The nanobody in this run covered a helix and the edge of a neighbouring strand on an ACT domain-containing protein from Armatimonadota. The helix offered mostly small and aliphatic side chains, while the strand offered backbone groups for hydrogen bonding.

The target sequence, possibly one domain of a larger protein: MTEITLPRRVVLLETDERAGLVAELTVVCAAEGISLEITTGSGHVLLTFAADDRTVERLRPGLESVPGVGRVRFYQVLPRRAPSVTPPF

The starting nanobody: QVQLQESGGGLVQAGGSLRLSCAASGRTSGILSMAWFRQTPGKEREFVAAISQSGSRALYADSVKGRLTISRGNAKNTVSLQMNVLKPDDTAVYYCAASRLEGNNVDMYWGQGTQVTVSS

The predicted pose of the binder on its target:
Amino acid sequence: MTEITLPRRVVLLETDERAGLVAELTVVCAAEGISLEITTGSGHVLLTFAADDRTVERLRPGLESVPGVGRVRFYQVLPRRAPSVTPPF
Amino acid sequence: QVQLQESGGGLVQAGGSLRLSCAASGRTSGILSMAWFRQTPGKEREFVAAISQSGSRALYADSVKGRLTISRGNAKNTVSLQMNVLKPDDTAVYYCAASRLEGNNVDMYWGQGTQVTVSS
């Protein structure tokens, strides 16, 4: 039986570098019940997770509402058809 | 890795109150937030409330705002859900959840649920 695979999403947030910002972002994500990967850099946070469109639409205003978050950009990573276990990126 | 234990569920009359509690054990370092969800038969599990580890940020579903309050418990890695002015529509299994950071991964953990039944 083929499992339904949710699309991979990447979210780039331009951010202040204040303490507690990451924790507040994860509260928003926890409200959607999702697991994710977080990478932080100078003035930005990158989130990666699997989610359907409905979840993304609920996340967008939630993430934008966190104090210290500026521009938020959402991307969808299309699945590759190759059987490789080593992704190109 | 993280075990969550809910308590405080039960039967209550409409208009009444209950307080749910949840304690995390196991690998609790790195917990960033804890949350409550609920589910009724035949429906999708729905978000109720979430709170950050420090207690500085709390979120609520619109359907419960003003009636339910999430707070950090007195013991480390615990949360409570104070439920006031309960309605029959609040009848559900309530699940505790926690998000935990390890490296770059934030994973969700779930409790087994506690039944809340609100009689009219």

The structures and binding effects described here all came from computation, not experiment. Residues are numbered sequentially along each chain, with no antibody numbering scheme. Every variant carried one change to the binder and was compared with the baseline, the best design up to that point.

## Leu59→Trp

Leu59, in the binder's CDR2, rested against Val27 and Val28 of the target helix. The Leu59→Trp variant was predicted to bind far more weakly than the baseline, which was still the starting design. It could not be placed reliably on the target. A leucine sits neatly against valines, and the broad, rigid indole probably needed more room than this spot allowed.

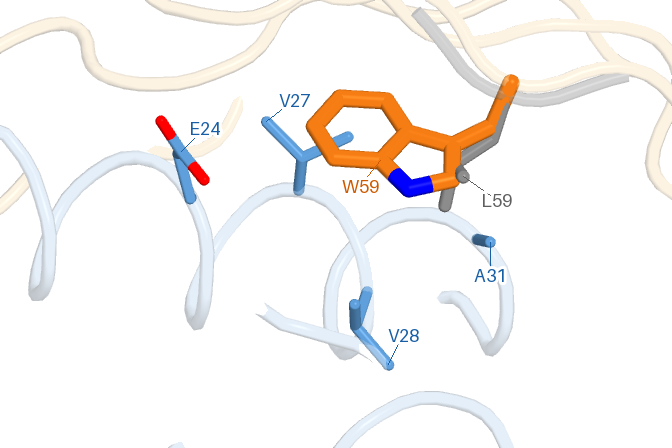
Leu59→Trp laid onto the earlier design's pose, with the old side chain in gray, the new one in orange, and the target's Glu24, Val27, Val28 and Ala31 in blue. Each close-up shows one of several predicted models, with close polar atoms joined by dashes; only those that persist from model to model count as bonds in the text.

## Asn104→Asp

Asn104, in CDR3, lay against the target's Glu37 and made a backbone-to-backbone hydrogen bond with Ile38. When it became aspartate, the computed outcome was a decline in binding. Both contacts survived, but a carboxylate now sat close to that of Glu37. Since the two side chains are nearly identical in shape, repulsion was the likely cause.

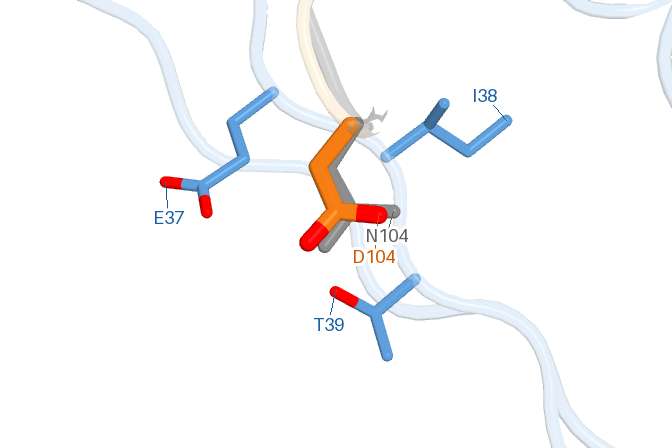
Asn104→Asp beside the target's Glu37, Ile38 and Thr39.

## Ala50→Leu

Ala50 of CDR2 only grazed the target's Val27. With Ala50→Leu, modelled engagement with the target faded sharply, and no dependable pose emerged. A light contact need not mean spare room, and the larger leucine may have held the helix away from the binder.

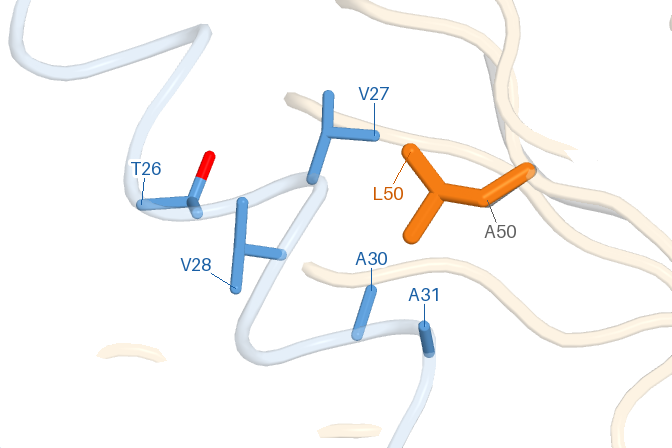
Ala50→Leu laid onto the earlier design's pose, facing the target's Thr26, Val27, Val28, Ala30 and Ala31.

## Ser52→Trp

Ser52, also in CDR2, likewise made only a marginal contact with the target's Val27. The Ser52→Trp variant was expected to show much weaker binding than the baseline. Its position on the target was uncertain, so there were no new contacts to interpret. Presumably the space beside the helix could not take so large a ring.

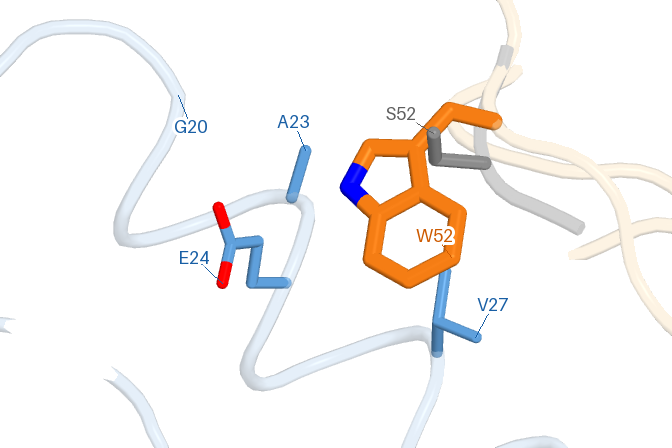
Ser52→Trp near the target's Gly20, Ala23, Glu24 and Val27.

## Asp107→Gly

Asp107 of CDR3 brushed the target's Ser35. Changing it to glycine brought a decline in predicted binding, and the glycine made no consistent contact. Elsewhere, the binder's Leu32 gained packing on the target's Ala23, and its Ser33 a hydrogen bond to Thr26. However, the binder's Met108 lost the target's Ile34, and its Trp110 lost Gly33. The aspartate may have helped to hold the end of CDR3 in place.

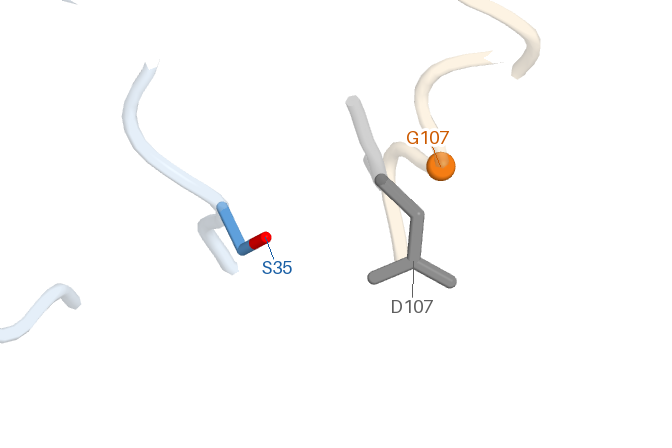
Asp107→Gly next to the target's Ser35.

## Val106→Gln

Val106 of CDR3 packed against the target's Leu36 and Ile38, and its backbone was hydrogen-bonded to that of Leu36. The Val106→Gln variant's engagement was predicted to fall steeply, and the model settled on no trustworthy complex. Valine is compact, nonpolar and well suited to an extended backbone, so a longer, polar side chain was probably a poor match for this aliphatic patch.

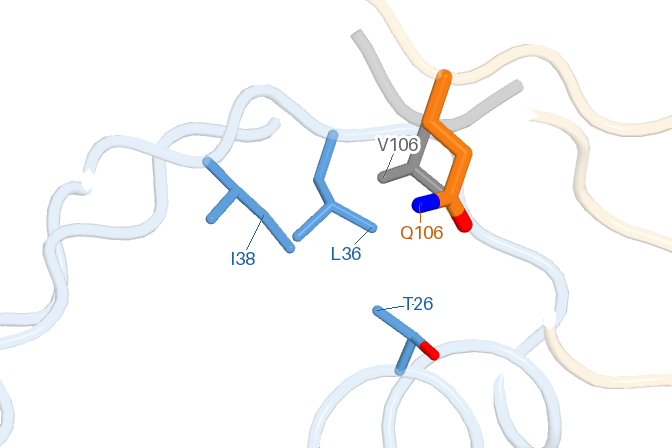
Val106→Gln laid onto the earlier design's pose, with the target's Thr26, Leu36 and Ile38.

## Asn105→Ser

The binder's Asn105 lay just within reach of Leu36 and Glu37 on the target strand. The Asn105→Ser variant was modelled as a weaker binder than the baseline. Serine made the same faint contacts, so these did not explain the difference, although a shorter side chain would have had less surface to offer.

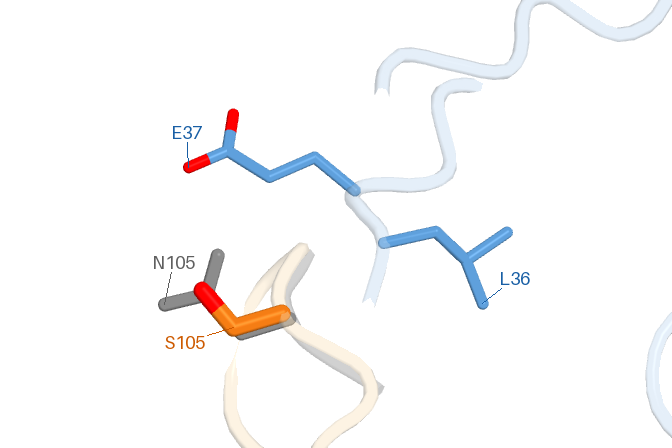
Asn105→Ser alongside the target's Leu36 and Glu37.

## Asn104→Glu

Here the binder's Asn104, which touched the target's Glu37 and paired with the backbone of Ile38, was changed to glutamate. The predicted result was poorer binding. The backbone bond held, but the packing against Glu37 disappeared. Taken with the aspartate variant, this suggested that an acid was unwelcome here, whether it stayed near the target's carboxylate or moved away at the cost of a contact.

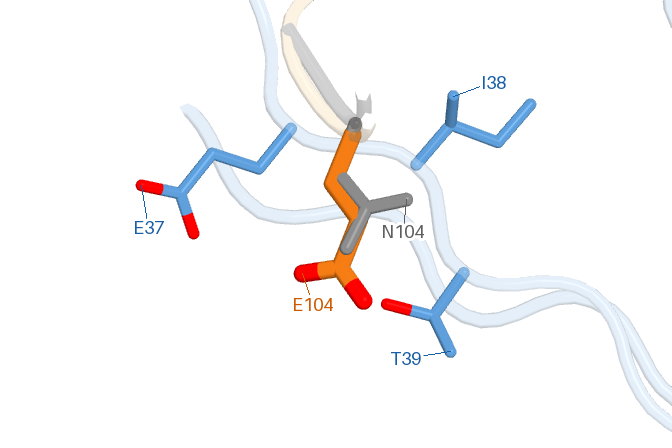
Asn104→Glu beside the target's Glu37, Ile38 and Thr39.

## Asn105→Ile

Asn105, with its slight hold on the target's Leu36 and Glu37, was next replaced by isoleucine. Engagement with the target was predicted to intensify, and this variant became the baseline. Ile105 packed against Glu37, plausibly along the nonpolar stem of that side chain. Its β-branching may also have favored an extended backbone between the two binder residues that paired with the target strand, which neither asparagine nor serine would do as well.

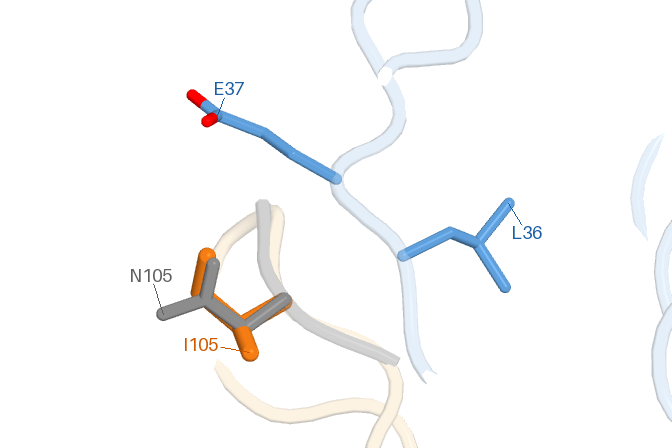
Asn105→Ile alongside the target's Leu36 and Glu37.

## Ser52→Asn

The binder's Ser52 was still only skimming the target's Val27. The Ser52→Asn variant was expected to bind less well than the new baseline. Asparagine did pack against Val27, but pressing a polar amide onto a nonpolar side chain may cost more in lost hydration than it returns. Along with the tryptophan result, this pointed to a site that preferred a small residue.

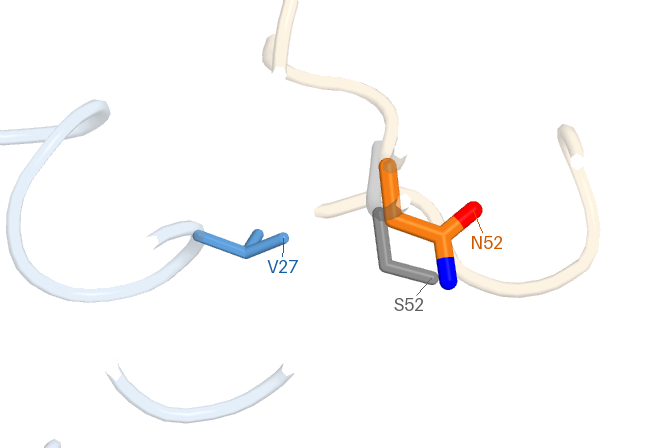
Ser52→Asn against the target's Val27.

## Arg57→Tyr

Arg57 of CDR2 lay against the target's Glu24 and donated a hydrogen bond to Ser65. With tyrosine in its place, the computed outcome was an improvement, and the change was carried forward with Ile105. Tyr57 gave up the bond to Ser65, kept the packing on Glu24 and added Val27. A flat ring probably covered this partly nonpolar face of the helix better than a flexible, charged chain had.

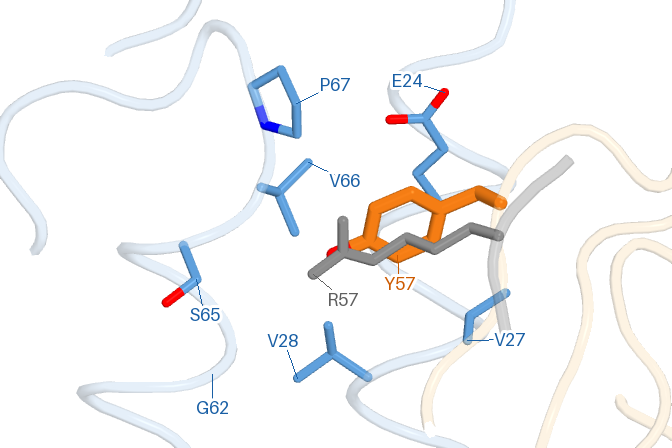
Arg57→Tyr among the target's Glu24, Val27, Val28, Gly62, Ser65, Val66 and Pro67.

## Val106→Arg

In this baseline, the binder's Val106 touched the target's Thr26 and Leu36 and kept its backbone bond to Leu36. Val106→Arg made predicted engagement drop drastically, leaving no credible pose. As with glutamine, a long side chain with a polar tip seemed ill suited to the space between helix and strand, and burying a charge there would have been costly.

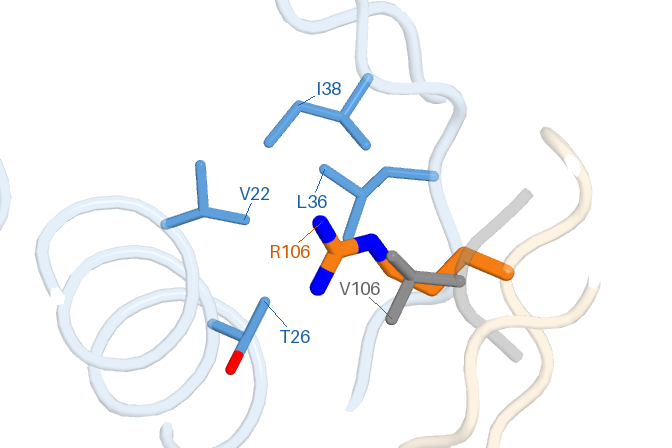
Val106→Arg laid onto the earlier design's pose, with the target's Val22, Thr26, Leu36 and Ile38.

## Val106→Trp

The same binder valine, seated on the target's Thr26 and Leu36, was then changed to tryptophan. This variant was predicted to bind much more weakly than the baseline. The indole reached widely, touching the target's Thr26, Cys29, Ala30, Ile34, Ser35, Leu36 and Ile38, and the backbone bond to Leu36 remained.

Yet the binder's Leu32 lost its packing on the target's Ala23, while its Ser33 and Met108 lost their hydrogen bonds to the target's Thr26 and Ser35, respectively. The ring apparently made room for itself by unseating other parts of the interface. Being nonpolar was evidently not enough at this position, where all three replacements were larger than valine.

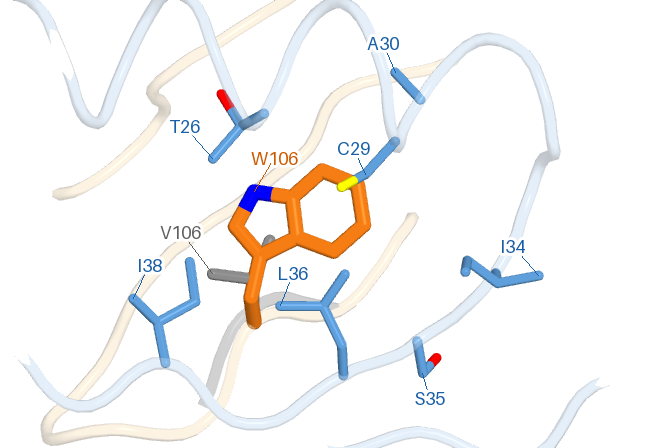
Val106→Trp among the target's Thr26, Cys29, Ala30, Ile34, Ser35, Leu36 and Ile38.

## Tyr57→Glu

The binder's Tyr57 covered the target's Glu24 and Val27. Changing it to glutamate produced a large decline in computed binding, with no reliable placement on the target. The change removed the ring and would have put a negative charge beside Glu24, and either could have contributed.

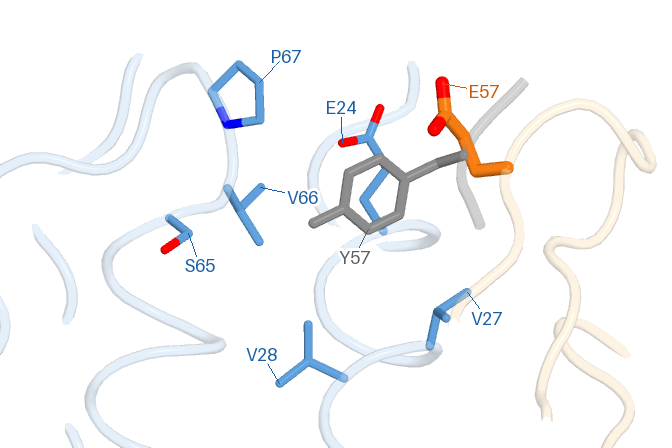
Tyr57→Glu near the target's Glu24, Val27, Val28, Ser65, Val66 and Pro67.

## Asp107→His

Asp107 of the binder still made only glancing contact with the target's Ser35. The Asp107→His variant's engagement was predicted to weaken. Histidine touched Ser35 just as lightly, so the contacts left the loss unexplained. As with glycine, the aspartate seemed to matter more than its faint contact implied.

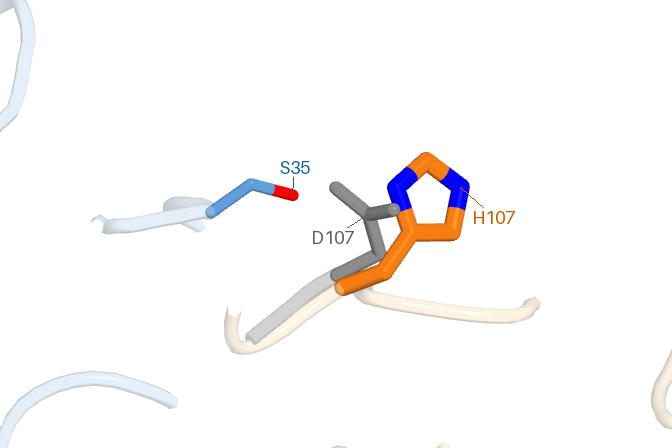
Asp107→His next to the target's Ser35.

## Ser99→Met

Ser99, near the start of CDR3, scarcely reached Thr26 and Ala30 on the target helix. The Ser99→Met variant was expected to bind more strongly than the baseline, and it took over that role. Methionine packed against Thr26, Cys29 and Ala30, its slender, flexible chain probably filling space that serine had left empty.

CDR2 also gained contacts: Ser52 packed on the target's Glu24, Ser56 formed a hydrogen bond with that glutamate, and Tyr57 reached the target's Val66. These gains appeared to outweigh the loss of the backbone hydrogen bond between the binder's Met108 and the target's Ser35.

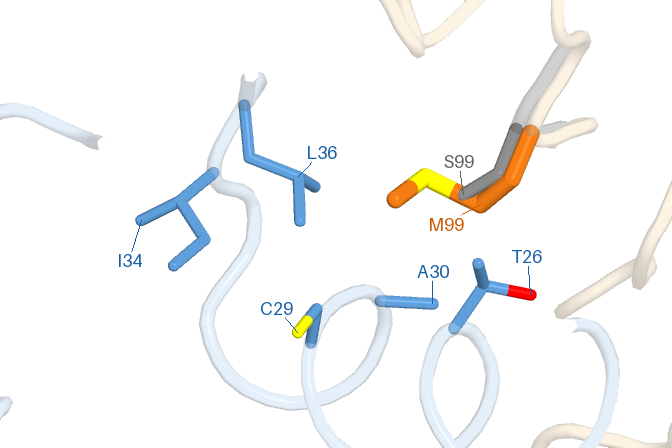
Ser99→Met with the target's Thr26, Cys29, Ala30, Ile34 and Leu36.

## Tyr57→Ile

The binder's Tyr57 now spanned the target's Glu24, Val27, Val66 and Pro67. When it was changed to isoleucine, the predicted outcome was a decline. Ile57 kept Glu24 and Val27 but missed Val66 and Pro67, and the binder's Ser52 lost its contact with Glu24. The tyrosine's advantage therefore seemed to lie in its reach and flat shape as well as its nonpolar surface.

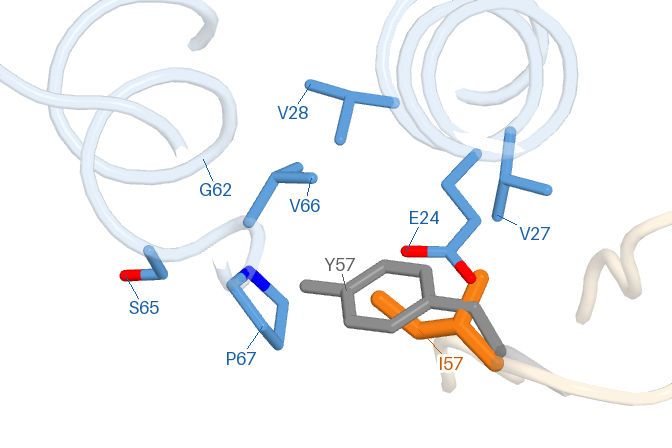
Tyr57→Ile among the target's Glu24, Val27, Val28, Gly62, Ser65, Val66 and Pro67.

## Met108→Tyr

Met108 of CDR3 lay over the target's Ala30 and Gly33, where the helix ended. With Met108→Tyr, modelled engagement fell off markedly. Tyrosine kept both contacts, added packing on Ile34 and formed a hydrogen bond to the backbone of Ala30, while the binder's Ser52 lost the target's Glu24. These contacts hardly accounted for so large a drop, though the stiff ring may have shifted the binder's seating.

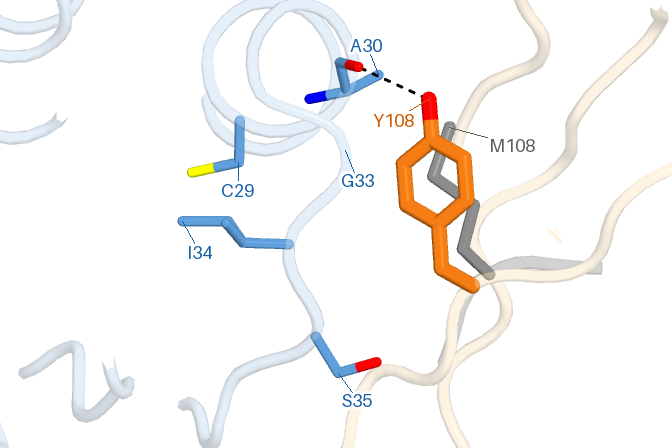
Met108→Tyr with the target's Cys29, Ala30, Gly33, Ile34 and Ser35.

## The resulting design

The best design of the run combined Asn105→Ile, Arg57→Tyr and Ser99→Met. It was predicted to bind far better than the starting nanobody, and its interface was modelled with confidence.

Its sequence: QVQLQESGGGLVQAGGSLRLSCAASGRTSGILSMAWFRQTPGKEREFVAAISQSGSYALYADSVKGRLTISRGNAKNTVSLQMNVLKPDDTAVYYCAAMRLEGNIVDMYWGQGTQVTVSS

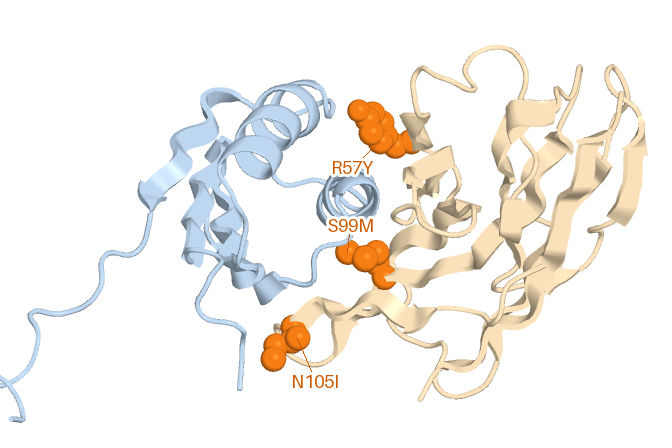
The whole final complex, with the target in pale blue, the binder in pale orange and the side chains that differ from the start as orange spheres.

## What the target wanted from a binder

Along the target helix, the predictions favored close packing by side chains of the right size. In the binder, that meant a flexible, nonpolar methionine at 99 against the target's Thr26, Cys29 and Ala30, and an aromatic ring at 57 bridging from Glu24 and Val27 to Val66 and Pro67. The binder's Leu32, Phe47 and Met108 extended this cover, while its Ser33 and Ser56 supplied hydrogen bonds to the target's Thr26 and Glu24.

Along the strand, the predictions favored keeping the backbone pairing of binder positions 104 and 106 with the target's Ile38 and Leu36. The preferred side chains were a neutral asparagine at 104, a compact valine at 106 and an aspartate at 107, which ended up hydrogen-bonded to the target's Ser35. Isoleucine was preferred at 105, although it was not among the final model's main contacts.

The predictions argued against acids at binder positions 57 and 104, which faced target glutamates, and against added bulk at 50, 52, 59, 106 and 108. Extra contacts alone were a poor guide: the favored side chains were those that appeared to fit the available space while leaving the rest of the binder well seated.